The target is a DinB superfamily protein from Planctomycetota.

Target sequence: MSESVIPSAESLVAMRDGVIGQMQFARNYTLDLLANVPDSLWIAIPPGGSSHFAWQVGHLAVAQYGLMLFRQRGRSEGDLELMPGWLRKKFGKGTKPSSDPAENPSREELLACLERIHLEAMAVLPTLSAEHLAEPTEMPYAAFPIKLGALLFCPLHESIHAGQIGMLRRLHGLDPIR

Starting binder: MRELSPAEQMAKIQFDGMVQYIKENFDLKKLDEWEKFVIREAFFIEMDMLKENFGDEVISIEKVLEAYLKKL

The predicted pose of the binder on its target:
């Protein structure tokens, strides 16, 4: 079941192209879940919950930067504009959501950050060679232990958080979107 | 060993990745109803993504995932 077999170069490229499509689908679904969320709920932690919509967006941005950019190419000079230090501090793994408006960027800033990381990732992925995709990477934040595995993990991770956003909607009394 | 298509390889890798993530982030022996909701939604979103990109050729993987979810 869990045999690690490195795919052929043709399969690596096909799977990379598949990830691009899957990431676009997952992001569109995430944005659909967020589209009609009232601003009054953006940083509200619902009764019975431990998160809010702003944290989910910031966390998805941090994750996509890590999985689709940093783990592929390392830190690049433009990355401070792309991935400001406050993004990881407030929304990285292990952080706790704050309902204090002063502790959160605006909804507009957060969504812009999410979008520019996504656009950069979608521009970079098609340039990655089969040789690059087959290079080793660390577990567990990859679907398997090569660079392609980190790419594949990103839409998977987004799906988990889309489920959490769906839960937040229900806890706040918003209608399901599907 | 049966040869998997690229779509089947993608689906299997994402399934195994989802299983690993769930094991690392949830207490499978004590899932509450909201955790079950989140996991189920993630599964359906994954299958919708695979079907959108690869069509019905990934249908067999859906049955494997359903069997795994029954064990949770």

Every structure and every effect on binding described here is computed, not measured.

## Tyr21→Lys

If Tyr21→Lys is made in the binder, binding is likely to be far poorer. In the starting design, Tyr21 of helix 1 rests against the target's Phe153, His157 and Ile160, whereas the mutant cannot be placed reliably on the target. Burying a charge on this largely nonpolar patch is probably costly. The starting design remains the template, the best design so far, from which the next mutant is made.

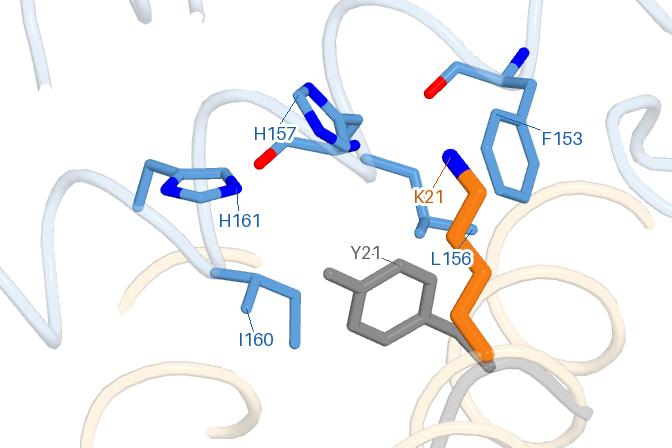
Tyr21→Lys laid onto the template's pose, with the old side chain gray, the new one orange, and target residues including Phe153, His157 and Ile160 blue. The close-ups each come from a single predicted structure, whose polar contacts are dashed; only those that persist from model to model count as bonds in the text.

## Phe37→Leu

Introducing Phe37→Leu into helix 2 of the binder lowers its predicted affinity. The phenyl ring covers the target's Gly166, Met167 and Arg170, and with leucine no convincing complex emerges. Glycine leaves an open stretch of helix surface, which a broad, flat ring may cover better than a smaller, branched side chain.

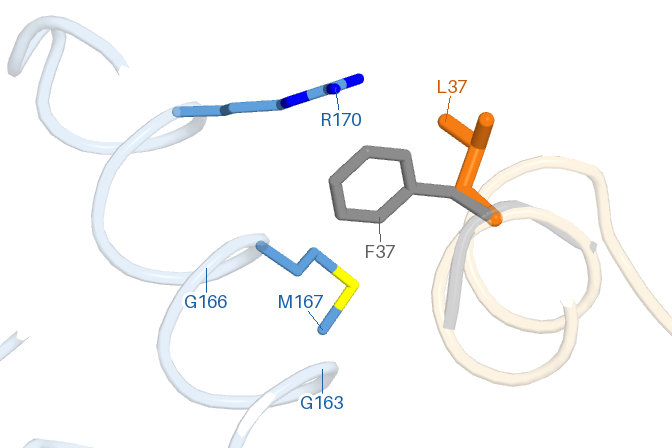
Phe37→Leu beside the target's Gly166, Met167 and Arg170.

## Tyr21→Leu

Carrying Tyr21→Leu, the binder is expected to bind much as before, and the template is unchanged. Leucine keeps the contacts with the target's Phe153 and Ile160 and exchanges His157 for Leu156. Set beside the lysine mutant, this suggests that the position needs nonpolar bulk and can spare the ring and hydroxyl.

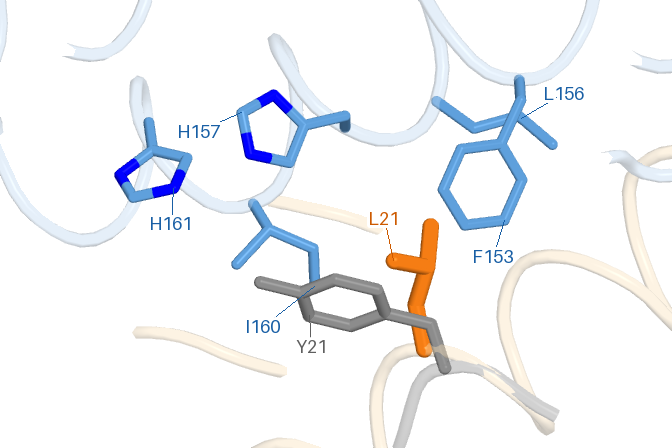
Tyr21→Leu with the target's Phe153, Leu156, His157 and Ile160.

## Met10→Val

Met10→Val likely gives a poorer binder than the template. Met10 extends from helix 1 to the target's Met15, Gly18, Val19 and Leu152, while the mutant's placement is uncertain. Valine, short and branched near the backbone, probably cannot span the surface that flexible methionine reaches.

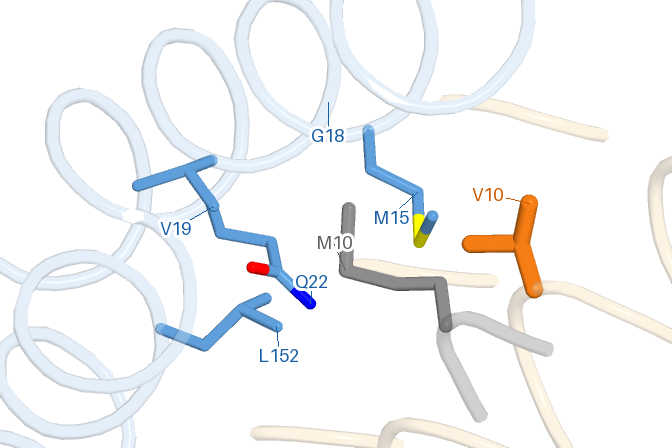
Met10→Val among the target's Met15, Gly18, Val19 and Leu152.

## Met49→Val

If Met49→Val is made in helix 2, binding is likely to be comparable. Valine still meets the target's Gln22 and Phe25 but gives up Ala26 and Pro155. Meanwhile the binder's Val38 and Ile45 gain contacts with the target's Ile160 and Phe25, respectively, and binder Glu46 forms a hydrogen bond to target Gln22. These gains may offset the loss, but the replacement is not kept.

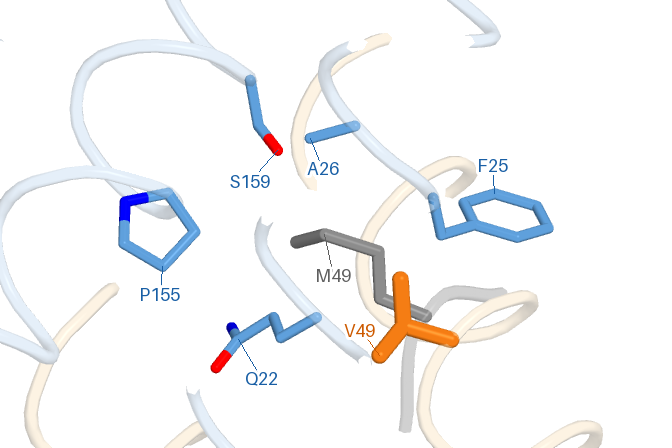
Met49→Val facing the target's Gln22, Phe25, Ala26 and Pro155.

## Val38→Phe

Introducing Val38→Phe sharply lowers the binder's predicted affinity. Val38, on helix 2, fits against the target's Gly163, Gln164 and Met167, and the mutant has no dependable bound model. The helices approach closely at this glycine, so a phenyl ring would probably wedge them apart.

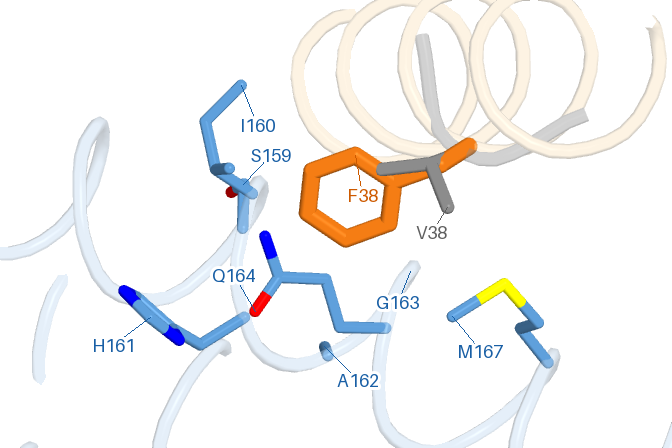
Val38→Phe laid onto the template's pose, near the target's Gly163, Gln164 and Met167.

## Glu52→Asp

With Glu52→Asp in place, the binder is predicted to bind about as readily as the template, which stays. Both acids touch the target's Phe25 from helix 2, so the extra methylene of glutamate appears to add little.

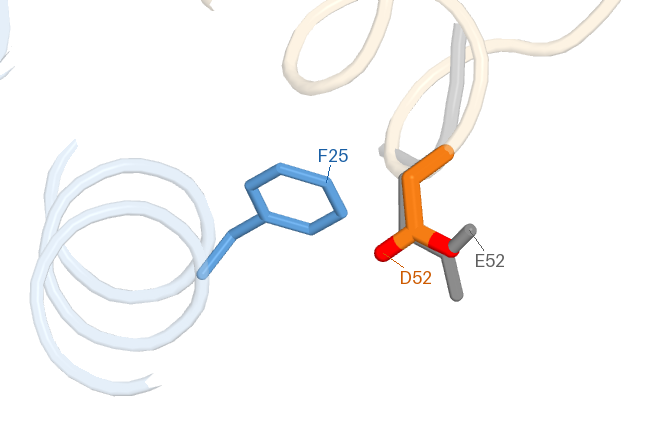
Glu52→Asp next to the target's Phe25.

## Glu41→His

Glu41→His likely makes a weaker binder than the template. Glu41 on helix 2 forms a salt bridge with the target's Arg178, and the mutant finds no well-defined position. Histidine is mostly uncharged at neutral pH, so loss of the ion pair is a plausible cause.

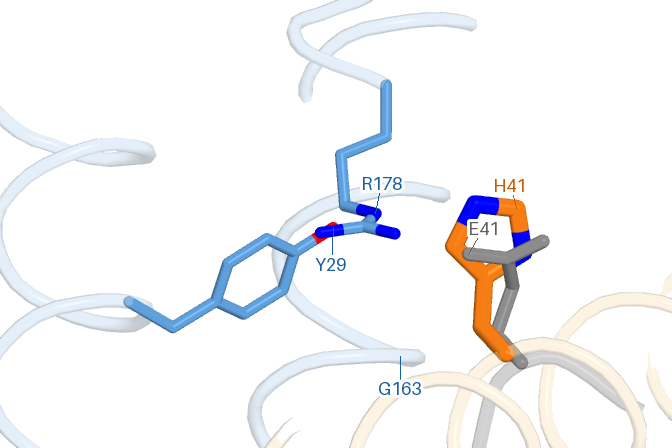
Glu41→His with the target's Tyr29, Gly163 and Arg178.

## Asp16→His

If Asp16→His is made, binding is likely to stay about the same, and the template keeps aspartate. Neither side chain at this helix 1 position makes a lasting contact with the target, which may be why removing an acid matters less here than at position 41.

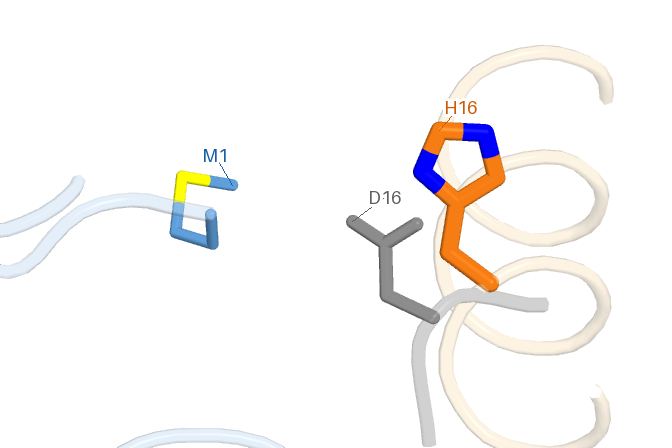
Asp16→His, with the target's Met1 drawn.

## Asp48→Met

Introducing Asp48→Met into helix 2 greatly raises the predicted affinity, and this mutant becomes the template. Both residues lie against the target's Phe25, but a polarizable, nonpolar thioether should suit an aromatic ring better than a carboxylate that must shed water. The binder's Gln14 also gains a hydrogen bond to the backbone of the target's Leu152, which may contribute.

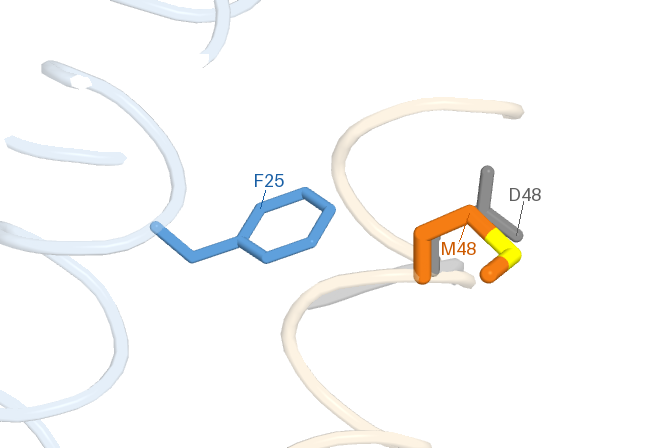
Asp48→Met beside the target's Phe25.

## Tyr21→Arg

Bearing Tyr21→Arg, the binder is expected to bind far less readily. Tyrosine's packing against the target's Phe153, His157 and Ile160 gives way to a complex too uncertain to interpret. Arginine echoes lysine while leucine is tolerated, strengthening the inference that this patch disfavors positive charge.

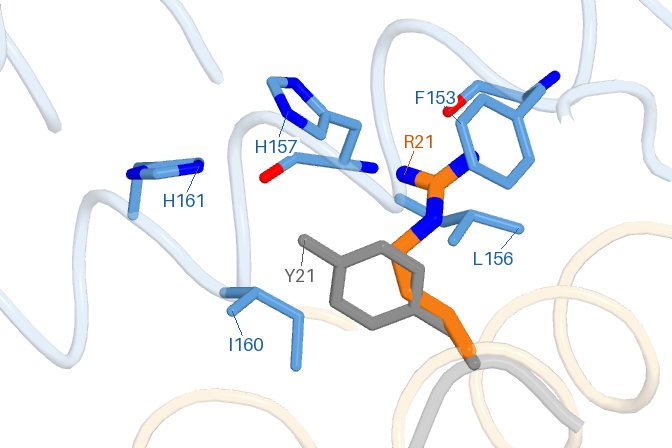
Tyr21→Arg laid onto the template's pose, near the target's Phe153, His157 and Ile160.

## Gln14→Asp

Gln14→Asp in helix 1 likely yields a far poorer binder than the template. Glutamine forms hydrogen bonds to the target's Gln22 and Leu152 backbone, and leans on Leu152 and Leu156. Aspartate retains the Gln22 bond and the Leu156 contact but loses Leu152, perhaps because its side chain is shorter and cannot donate a hydrogen bond. The binder's Ile13 and Met49 also part from the target's Ala143 and Pro155, respectively.

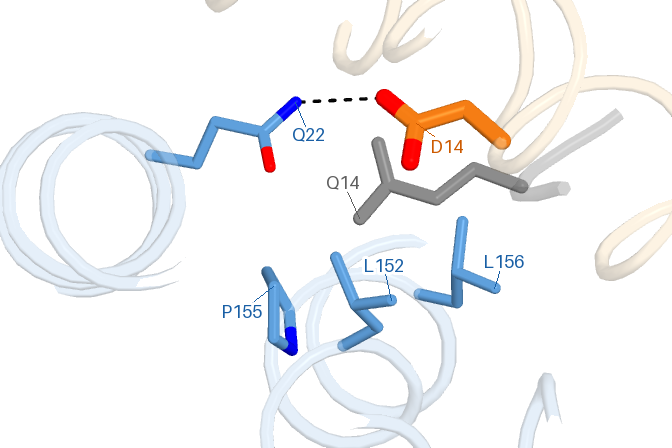
Gln14→Asp among the target's Gln22, Leu152, Pro155 and Leu156.

## Phe44→Asp

If Phe44→Asp is made in helix 2, binding is likely to be better, and the replacement joins Met48 in the template. Phenylalanine lies against the target's Arg178, whereas aspartate holds no consistent contact in this mutant. The contacts do not explain the gain, although a negative charge near arginine could attract it at a distance.

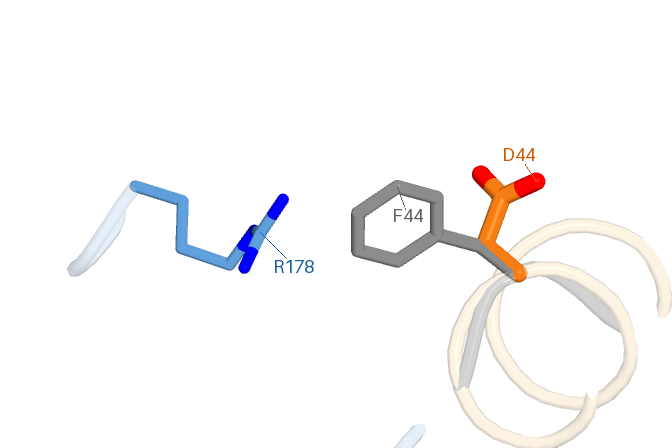
Phe44→Asp near the target's Arg178.

## Gln9→Asn

Introducing Gln9→Asn into helix 1 steeply lowers the computed affinity. Glutamine forms a hydrogen bond to the target's Ser11 and touches Met15; asparagine maintains neither. Binder Pro6 also loses target Ser11, and binder Gln14 loses its bond to the target's Leu152 backbone and its contact with Leu156, although binder Ile45 gains target Ala162. Since the amide is conserved, reach seems to be what matters.

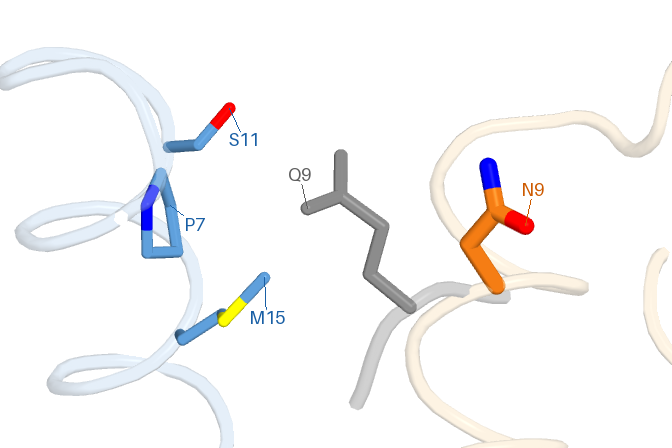
Gln9→Asn with the target's Pro7, Ser11 and Met15.

## Ala42→Met

With Ala42→Met, the binder is predicted to bind far less readily. The alanine methyl on helix 2 tucks against the target's Ser159 and Ile160, and no trustworthy arrangement is found with methionine. As at position 38, a turn away, there appears to be no room for a large side chain.

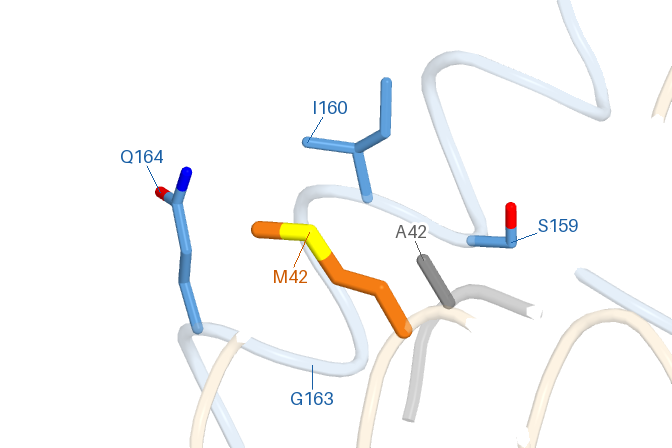
Ala42→Met facing the target's Ser159, Ile160, Gly163 and Gln164.

## Leu65→Met

Leu65→Met likely produces a better binder than the template, and it is carried forward. Neither residue engages the target steadily from this position in helix 3. Elsewhere, binder Ile45 gains target Ala162 and binder Glu41 loses target Gly163. These shifts do not clearly explain the result, which may reflect packing within the binder.

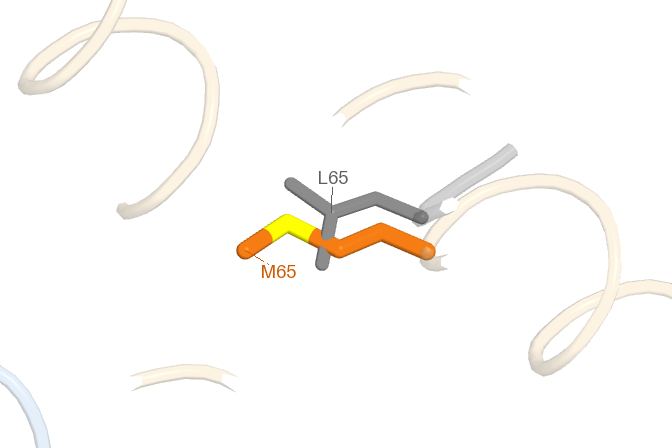
Leu65→Met, with no target residue close enough to be drawn.

## Glu52→Phe

If Glu52→Phe is made, binding is likely to be comparable, so the template retains glutamate. Either side chain meets the target's Phe25, while binder Glu46 gains target Leu156 and binder Ile13 loses target Leu152. With aspartate also tolerated, position 52 seems much less sensitive than position 48, although both touch the same ring.

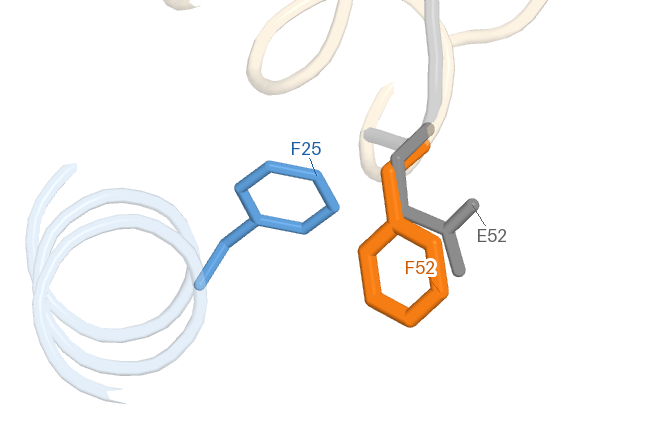
Glu52→Phe beside the target's Phe25.

## What the target favors

The best design combines Asp48→Met, Phe44→Asp and Leu65→Met, and is predicted to bind far better than the starting binder.

Final binder: MRELSPAEQMAKIQFDGMVQYIKENFDLKKLDEWEKFVIREAFDIEMMMLKENFGDEVISIEKVMEAYLKKL

In its confidently modelled complex, the binder's Met48 touches the target's Tyr29 and Arg178 as well as Phe25. Binder Asp44 forms a salt bridge with that arginine, supporting an electrostatic reading of its benefit.

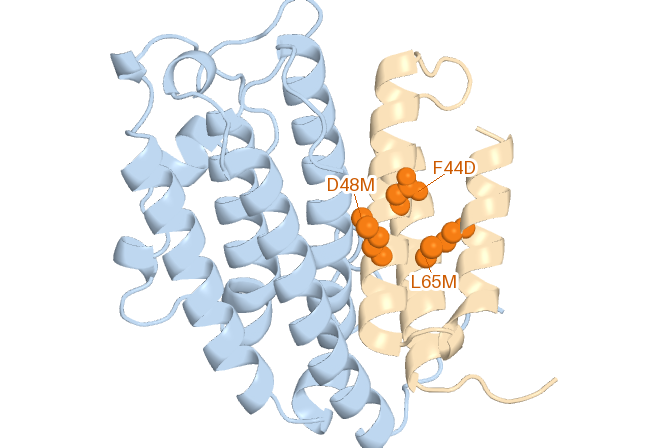
The final complex, with the target pale blue, the binder pale orange, and side chains that differ from the start as orange spheres.

On binder helix 1, the predictions favor long side chains at Gln9, Met10 and Gln14: amides that reach their hydrogen-bond partners, and a flexible nonpolar chain between them. Shorter replacements fare worse at each. Position 21 accepts tyrosine or leucine against the target's Phe153 and Ile160, but disfavors lysine and arginine.

On binder helix 2, they favor an aromatic ring at 37, small residues at 38 and 42, acids at 41 and 44 near the target's Arg178, and nonpolar methionine at 48 against the target's Phe25. The binder's Met18, Trp34 and Ile45 also line the interface but are untested. Positions 16, 49 and 52 tolerate the replacements tried, and methionine is preferred at 65, away from the target. The changes most strongly disfavored are positive charge at 21, bulk at 38 or 42, and shorter substitutes for the glutamines at 9 and 14.